The surface this binder covers is a largely acidic patch, where strands and loops bring glutamates and aspartates close to a few aromatic side chains. It belongs to putative ubiquitinyl hydrolase 1 from Rosoideae incertae sedis, and the sequence shown may be only one domain of that protein. The binder is an 84-residue minibinder. Nothing here was measured: the structures and the changes in binding are all computed.

Target sequence: MEKKEEDDLVSGTFTWKIKKFSNLNGDEFYSDIFVVGGFKWRVLLYPKGNKGKTFISMYLDVADSSTLPFGWTRYAQFSFTLVNQLDRILSKTEDTEHEFNANECDWGFTKFMPASEIHDLSKGYLVNDTCLVEANVSVRKRVILKS

Starting binder, the first template: RRREERLALLRSGDGSDEELRRELEAVADEFLAEHPSIDDLHEGMNRARRLARRLGFSRKAASLFAAIVKERFRAREAARERAQ

In the starting model, the binder's helix 3 lies near the target's Tyr59, Asp95, Thr96, Glu97 and Trp107, while its helix 4 reaches Glu104. A binder loop just before helix 3 meets Thr110.

## Mutant 1: positions 59 and 70

What do leucine in place of Arg59 and methionine in place of Lys70 do? Both positions are on the binder's helix 4. Arg59 forms a salt bridge with the target's Asp7, though the target's Arg140 is also near, and Lys70 forms one with the target's Glu104.

Prediction: the double mutation weakens binding, and the template stays. The mutant's interface is not modelled reliably enough to read. A likely reason is that neither new side chain carries a charge to pair with an acid.

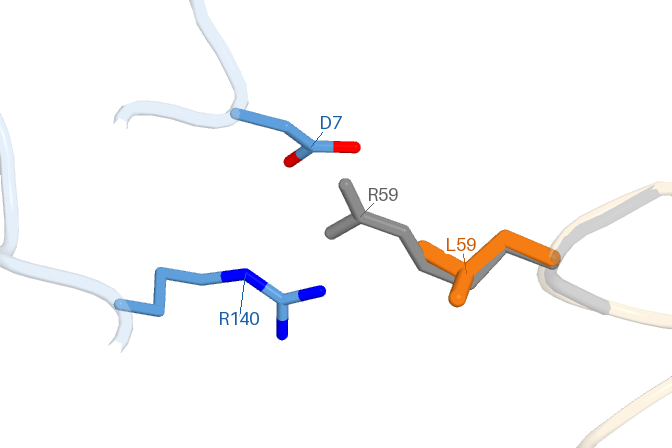
Leucine in place of Arg59, laid onto the template's pose, with the target's Asp7 and Arg140; old side chain gray, new one orange, target residues blue. Here and below, any dashes link polar atoms that lie close in one sampled model; some don't hold up in repeat predictions, and the text doesn't count them.

## Mutant 2: positions 40 and 45

How does the template take leucine in place of Asp40 and tryptophan in place of Met45? Asp40, in the loop before helix 3, hydrogen-bonds to the target's Thr110. Met45, on helix 3, rests against the target's Trp107.

Prediction: the mutant is inferior by the score, so the template is unchanged. No trustworthy interface emerges. Leucine's side chain cannot hydrogen-bond, which may contribute, but the two mutations are not separated.

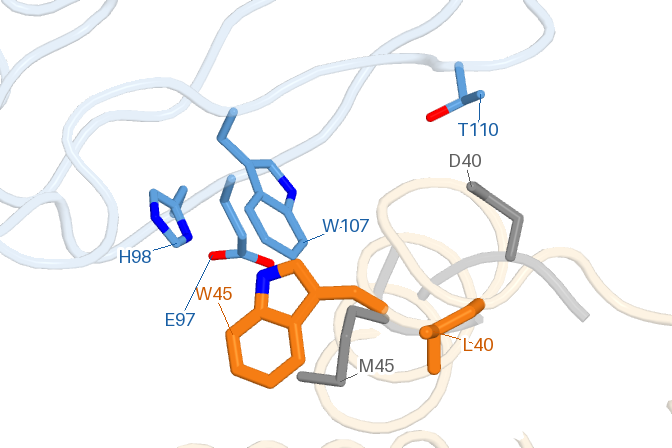
Leucine in place of Asp40 and tryptophan in place of Met45, laid onto the template's pose, near the target's Glu97, His98, Trp107 and Thr110.

## Mutant 3: positions 50, 53 and 70

Can the template accept alanine in place of Arg50, threonine in place of Arg53 and glutamate in place of Lys70? On helix 3, the Arg50 side chain hydrogen-bonds to the backbone of the target's Asp95, and Arg53 forms salt bridges with Asp95 and Glu97. On helix 4, Lys70 pairs with the target's Glu104.

Prediction: the triple mutation impairs binding, and the template stands. The new contacts cannot be read with confidence. All three mutations remove positive charge facing acidic residues, a plausible shared cause.

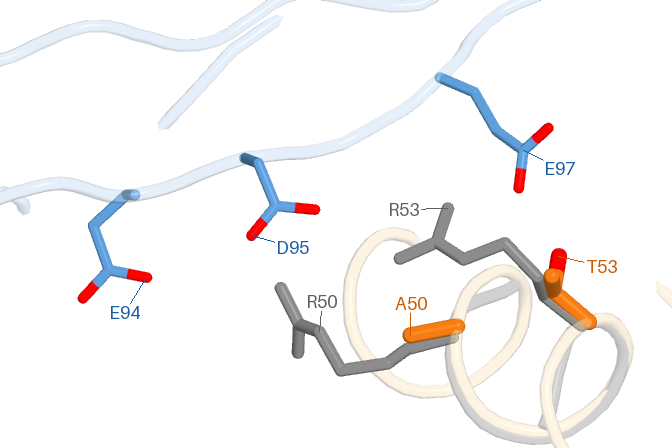
Alanine in place of Arg50 and threonine in place of Arg53, laid onto the template's pose, with the target's Glu94, Asp95 and Glu97.

## Mutant 4: positions 40 and 53

Would milder, still polar replacements do: asparagine in place of Asp40 and glutamine in place of Arg53? The old residues are the loop aspartate bonded to the target's Thr110 and the helix 3 arginine paired with its Asp95 and Glu97.

Prediction: the pair is deleterious, and the template is kept. Its interface is too uncertain to describe. Both replacements stay polar but lose their charge, so glutamine can no longer form the salt bridges; that may be the reason.

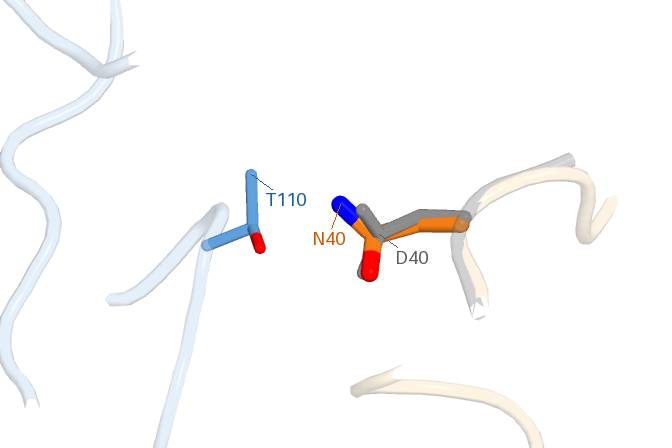
Asparagine in place of Asp40, laid onto the template's pose, with the target's Thr110.

## Mutant 5: positions 53, 74 and 77

What follows from lysine in place of both Arg53 and Arg74, plus glycine in place of Glu77? Arg53 pairs with the target's Asp95 and Glu97, and Arg74, on helix 4, with its Glu104. Glu77, in the loop after helix 4, has no steady target contact.

Prediction: predicted affinity is higher, and this mutant becomes the template, carrying Lys53, Lys74 and Gly77. Yet the binder shifts, and the two lysines make only light contact with Asp95 and Glu104. The contacts do not explain the gain, nor which mutation brings it.

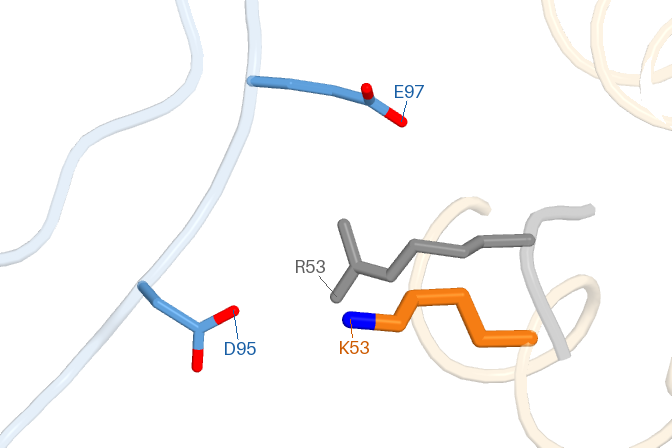
Lysine in place of Arg53, with the target's Asp95 and Glu97.

## Mutant 6: positions 70 and 81

Are serine in place of Lys70 and alanine in place of Glu81 tolerated? Lys70 holds its salt bridge with the target's Glu104. Glu81, in the final loop, lightly touches the target's Asn50, Lys51 and Thr110.

Prediction: binding is weakened, and the template remains. The model offers no dependable contacts. Serine is short and uncharged, so it cannot replace lysine's salt bridge, though alanine may also matter.

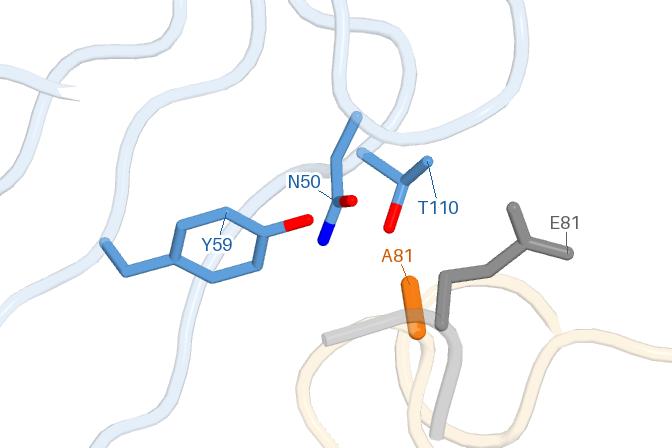
Alanine in place of Glu81, with the target's Asn50, Tyr59 and Thr110.

## Mutant 7: position 40

What does arginine in place of Asp40 do on its own? The aspartate still hydrogen-bonds to the target's Thr110 and rests against it.

Prediction: predicted affinity is far lower, and the template is retained. The pose is too doubtful to show new contacts. Because this is a single mutation, the loss belongs to it; arginine reverses the charge and is much larger, either of which could disturb the site.

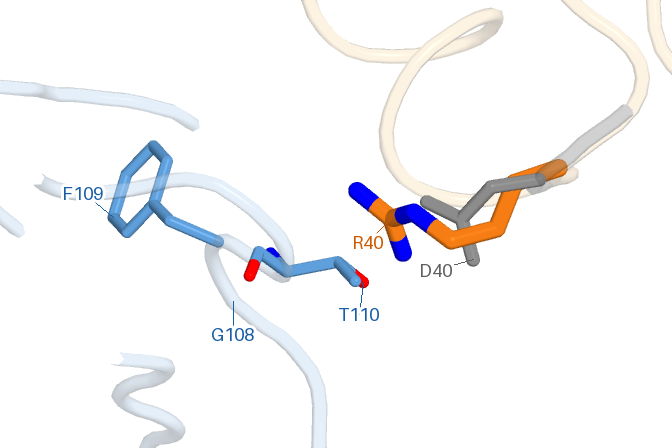
Arginine in place of Asp40, laid onto the template's pose, with the target's Gly108, Phe109 and Thr110.

## Mutant 8: positions 49 and 63

How do isoleucine in place of Arg49 and arginine in place of Ser63 fare together? On helix 3, Arg49 forms a salt bridge with the target's Asp95, hydrogen-bonds to its backbone and lies against Thr96 and Glu97. Ser63, on helix 4, has no steady target contact.

Prediction: the mutant is superior by the score and becomes the template, now with Ile49 and Arg63. Ile49 keeps only the contact with Glu97, while Arg63 sits near the like-charged Arg140 of the target. Elsewhere, the binder's Arg80 gains contact with the target's Trp107, which may help, but the changes at the mutated positions do not explain the result.

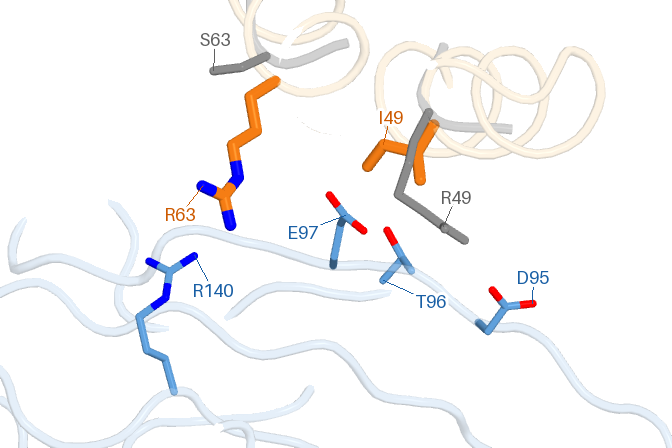
Isoleucine in place of Arg49 and arginine in place of Ser63, with the target's Asp95, Thr96, Glu97 and Arg140.

## Mutant 9: position 59

Does threonine in place of Arg59 matter now? In this template, the helix 4 arginine has only the target's like-charged Arg140 nearby.

Prediction: the mutation is neutral, and the template keeps Arg59. Threonine just grazes the target's Glu6. Arg59 has no favorable contact to lose here, which probably explains the small effect.

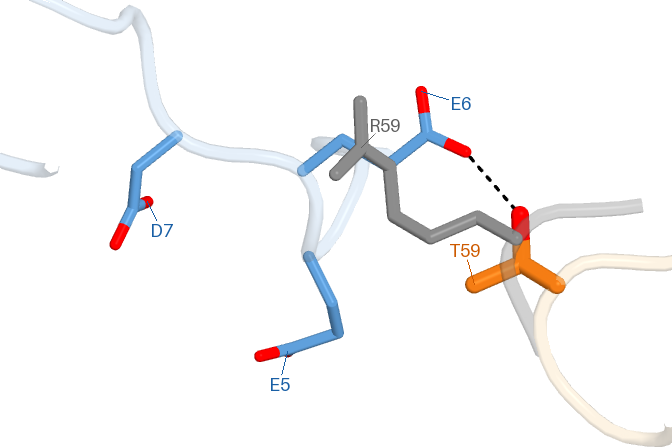
Threonine in place of Arg59, with the target's Glu5, Glu6 and Asp7.

## Mutant 10: positions 49, 80 and 84

What is the effect of leucine in place of Ile49, lysine in place of Arg80 and valine in place of Gln84? Ile49 lies against the target's Glu97. In the final loop, the Arg80 side chain hydrogen-bonds to the backbone of the target's Asn103 and Asp106, forms a salt bridge with Asp106, and contacts Glu104 and Trp107. Gln84 lightly touches Asp27, Tyr46, Asn50 and Lys51.

Prediction: the mutant is far inferior by the score, leaving the template in place. Leu49 still meets Glu97, but Lys80 and Val84 lose steady contact as the binder shifts. Losing Arg80's many contacts fits the drop, though the three mutations cannot be told apart.

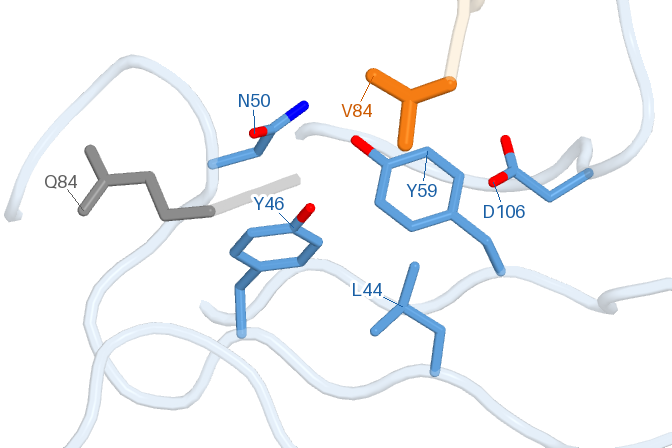
Valine in place of Gln84, with the old binder laid onto the new pose, near the target's Leu44, Tyr46, Asn50, Tyr59 and Asp106.

## Mutant 11: positions 41, 70 and 81

Could lysine in place of Leu41, glutamine in place of Lys70 and asparagine in place of Glu81 serve better? Leu41, at the start of helix 3, grazes the target's Glu104 and Trp107. Lys70 pairs with Glu104, and Glu81 lightly touches Asn50, Lys51, Lys53 and Thr110.

Prediction: binding is strongly impaired, and the template survives. Lys41 does gain a salt bridge with Glu104 and contact with Trp107, and Gln70 hydrogen-bonds to Glu104, but Asn81 has no steady contact. The binder shifts, and Arg80 loses its contact with Glu104 and its bonds to Asp106. That loss may outweigh the local gains.

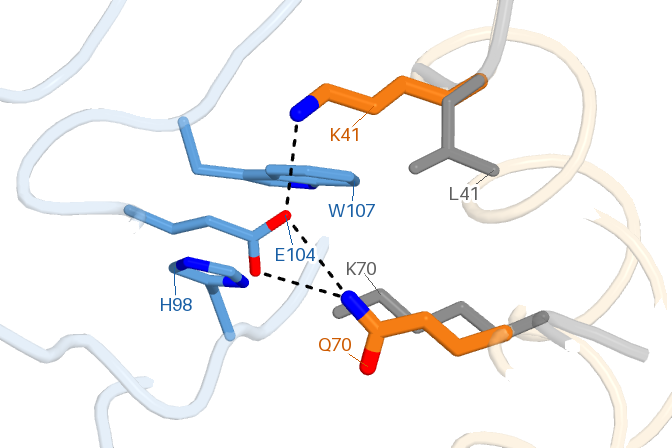
Lysine in place of Leu41 and glutamine in place of Lys70, with the target's His98, Glu104 and Trp107.

## Mutant 12: positions 46 and 49

What if lysine stands in place of Asn46 and methionine in place of Ile49? On helix 3, Asn46 hydrogen-bonds to the target's Thr96, Trp107 and the backbone of Gly108, and also touches Phe109. Ile49 rests on Glu97.

Prediction: the pair is strongly deleterious, so the template holds. No reliable interface is available. Lysine is longer and charged, and may not reproduce the hydrogen bonds of the smaller, neutral asparagine.

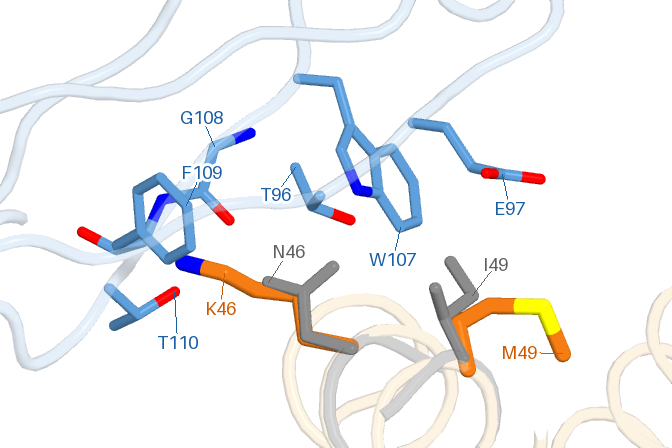
Lysine in place of Asn46 and methionine in place of Ile49, laid onto the template's pose, with the target's Thr96, Glu97, Trp107, Gly108, Phe109 and Thr110.

## Mutant 13: positions 41 and 84

How do valine in place of Leu41 and tyrosine in place of Gln84 behave? Leu41 grazes the target's Glu104 and Trp107; Gln84 lightly touches Asp27, Tyr46, Asn50 and Lys51.

Prediction: predicted affinity falls far below the template's, and the template stays. Neither new residue has a steady target contact. The pose shifts, costing Lys53 its salt bridge with Asp95 and Arg80 its contacts with Glu104 and the Asp106 backbone. These losses fit the result without singling out either mutation.

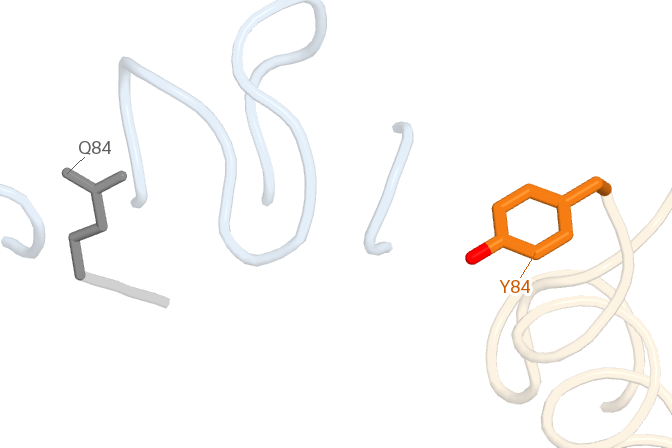
Tyrosine in place of Gln84, with the old binder laid onto the new pose; no target residue is close enough to be drawn.

## Mutant 14: positions 42, 70 and 84

What comes of serine in place of His42, asparagine in place of Lys70 and tyrosine in place of Gln84? His42, on helix 3, lies against the target's Tyr59 and Trp107. Lys70 pairs with Glu104, and Gln84 makes its light loop contacts.

Prediction: the triple mutation greatly weakens binding, and the template persists. Its contacts cannot be trusted. Serine has no aromatic ring to set against Tyr59 and Trp107, one possible reason among three mutations.

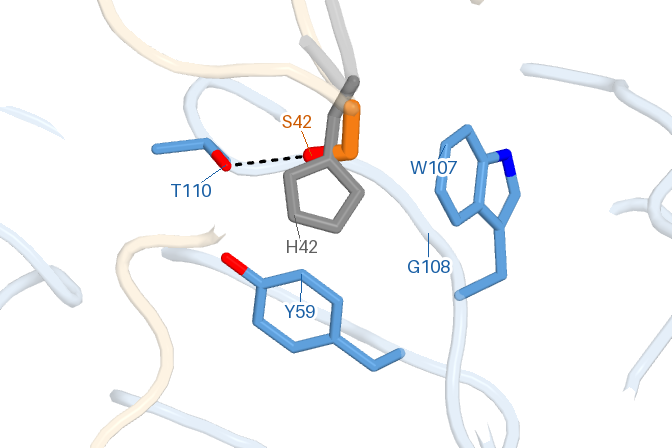
Serine in place of His42, with the target's Tyr59, Trp107, Gly108 and Thr110.

## Mutant 15: positions 41 and 49

Does tyrosine in place of both Leu41 and Ile49 add useful aromatic surface? The old residues graze Glu104 and Trp107, and rest on Glu97, respectively.

Prediction: the mutant is inferior by the score, and the template is unchanged. Tyr41 hydrogen-bonds to Glu104 and touches Trp107, while Tyr49 spreads over Asp95, Thr96 and Glu97. Still, the binder shifts and Arg80 loses its contacts with Glu104 and Asp106, perhaps because the larger side chains need more room.

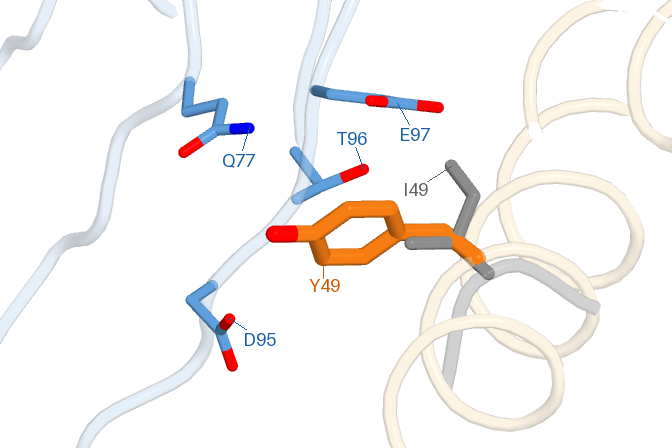
Tyrosine in place of Ile49, with the target's Gln77, Asp95, Thr96 and Glu97.

## Mutant 16: position 62

What does arginine in place of Ala62 change? The alanine, on helix 4, has no steady target contact.

Prediction: the mutation is highly beneficial, and the mutant becomes the template. Arg62 forms a salt bridge with the target's Glu97 and lies against it. Arg59 also gains a hydrogen bond to the backbone of Glu5 and contacts with Glu5 and Leu9. A new positive charge meeting an acidic residue is the likely reason, and as a single mutation it earns the gain.

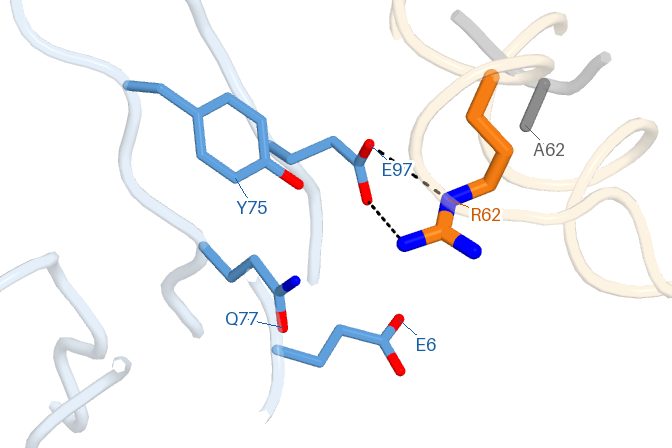
Arginine in place of Ala62, with the target's Glu6, Tyr75, Gln77 and Glu97.

## What this target wants

This last mutant is the best design overall, with predicted affinity far higher than the start's. It carries Ile49, Lys53, Arg62, Arg63, Lys74 and Gly77.

Final binder: RRREERLALLRSGDGSDEELRRELEAVADEFLAEHPSIDDLHEGMNRAIRLAKRLGFSRKARRLFAAIVKERFKARGAARERAQ

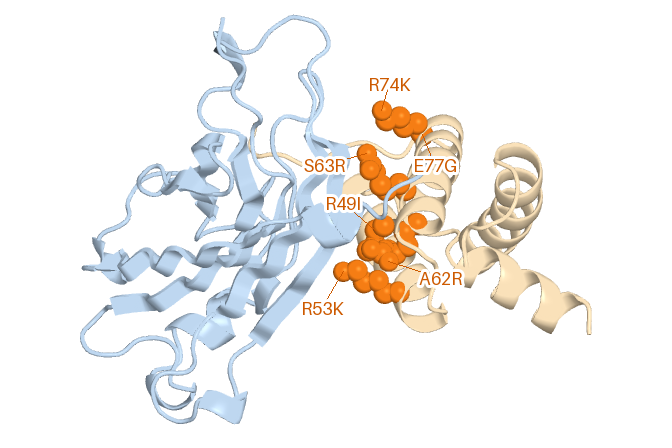
The whole final complex, target pale blue and binder pale orange, with side chains that differ from the start as orange spheres.

The predictions favor positive side chains facing the target's acids. Arg62 on Glu97 is the clearest case, since it was tested alone. In the final model, Arg59 and Arg63 pair with Glu5, Lys53 with Asp95, and Lys70 and Lys74 with Glu104. Every replacement of Lys70 appears in a worse mutant, but always alongside other mutations. At position 53, lysine belongs to a better mutant, threonine and glutamine to worse ones.

Around Trp107, the model favors keeping His42, Met45 and Asn46, with Leu41 beside them. Asp40 should stay small and acidic near Thr110; arginine there is harmful even alone. Arg80 deserves protection, as its contacts vanish in several worse mutants. Position 49 seems to suit isoleucine, though leucine, methionine and tyrosine were tested only in combinations.

What to avoid, then, is stripping positive charge from the acidic patch, placing positive charge at position 40, or adding bulk that shifts the binder: new local contacts do not guarantee better predicted binding.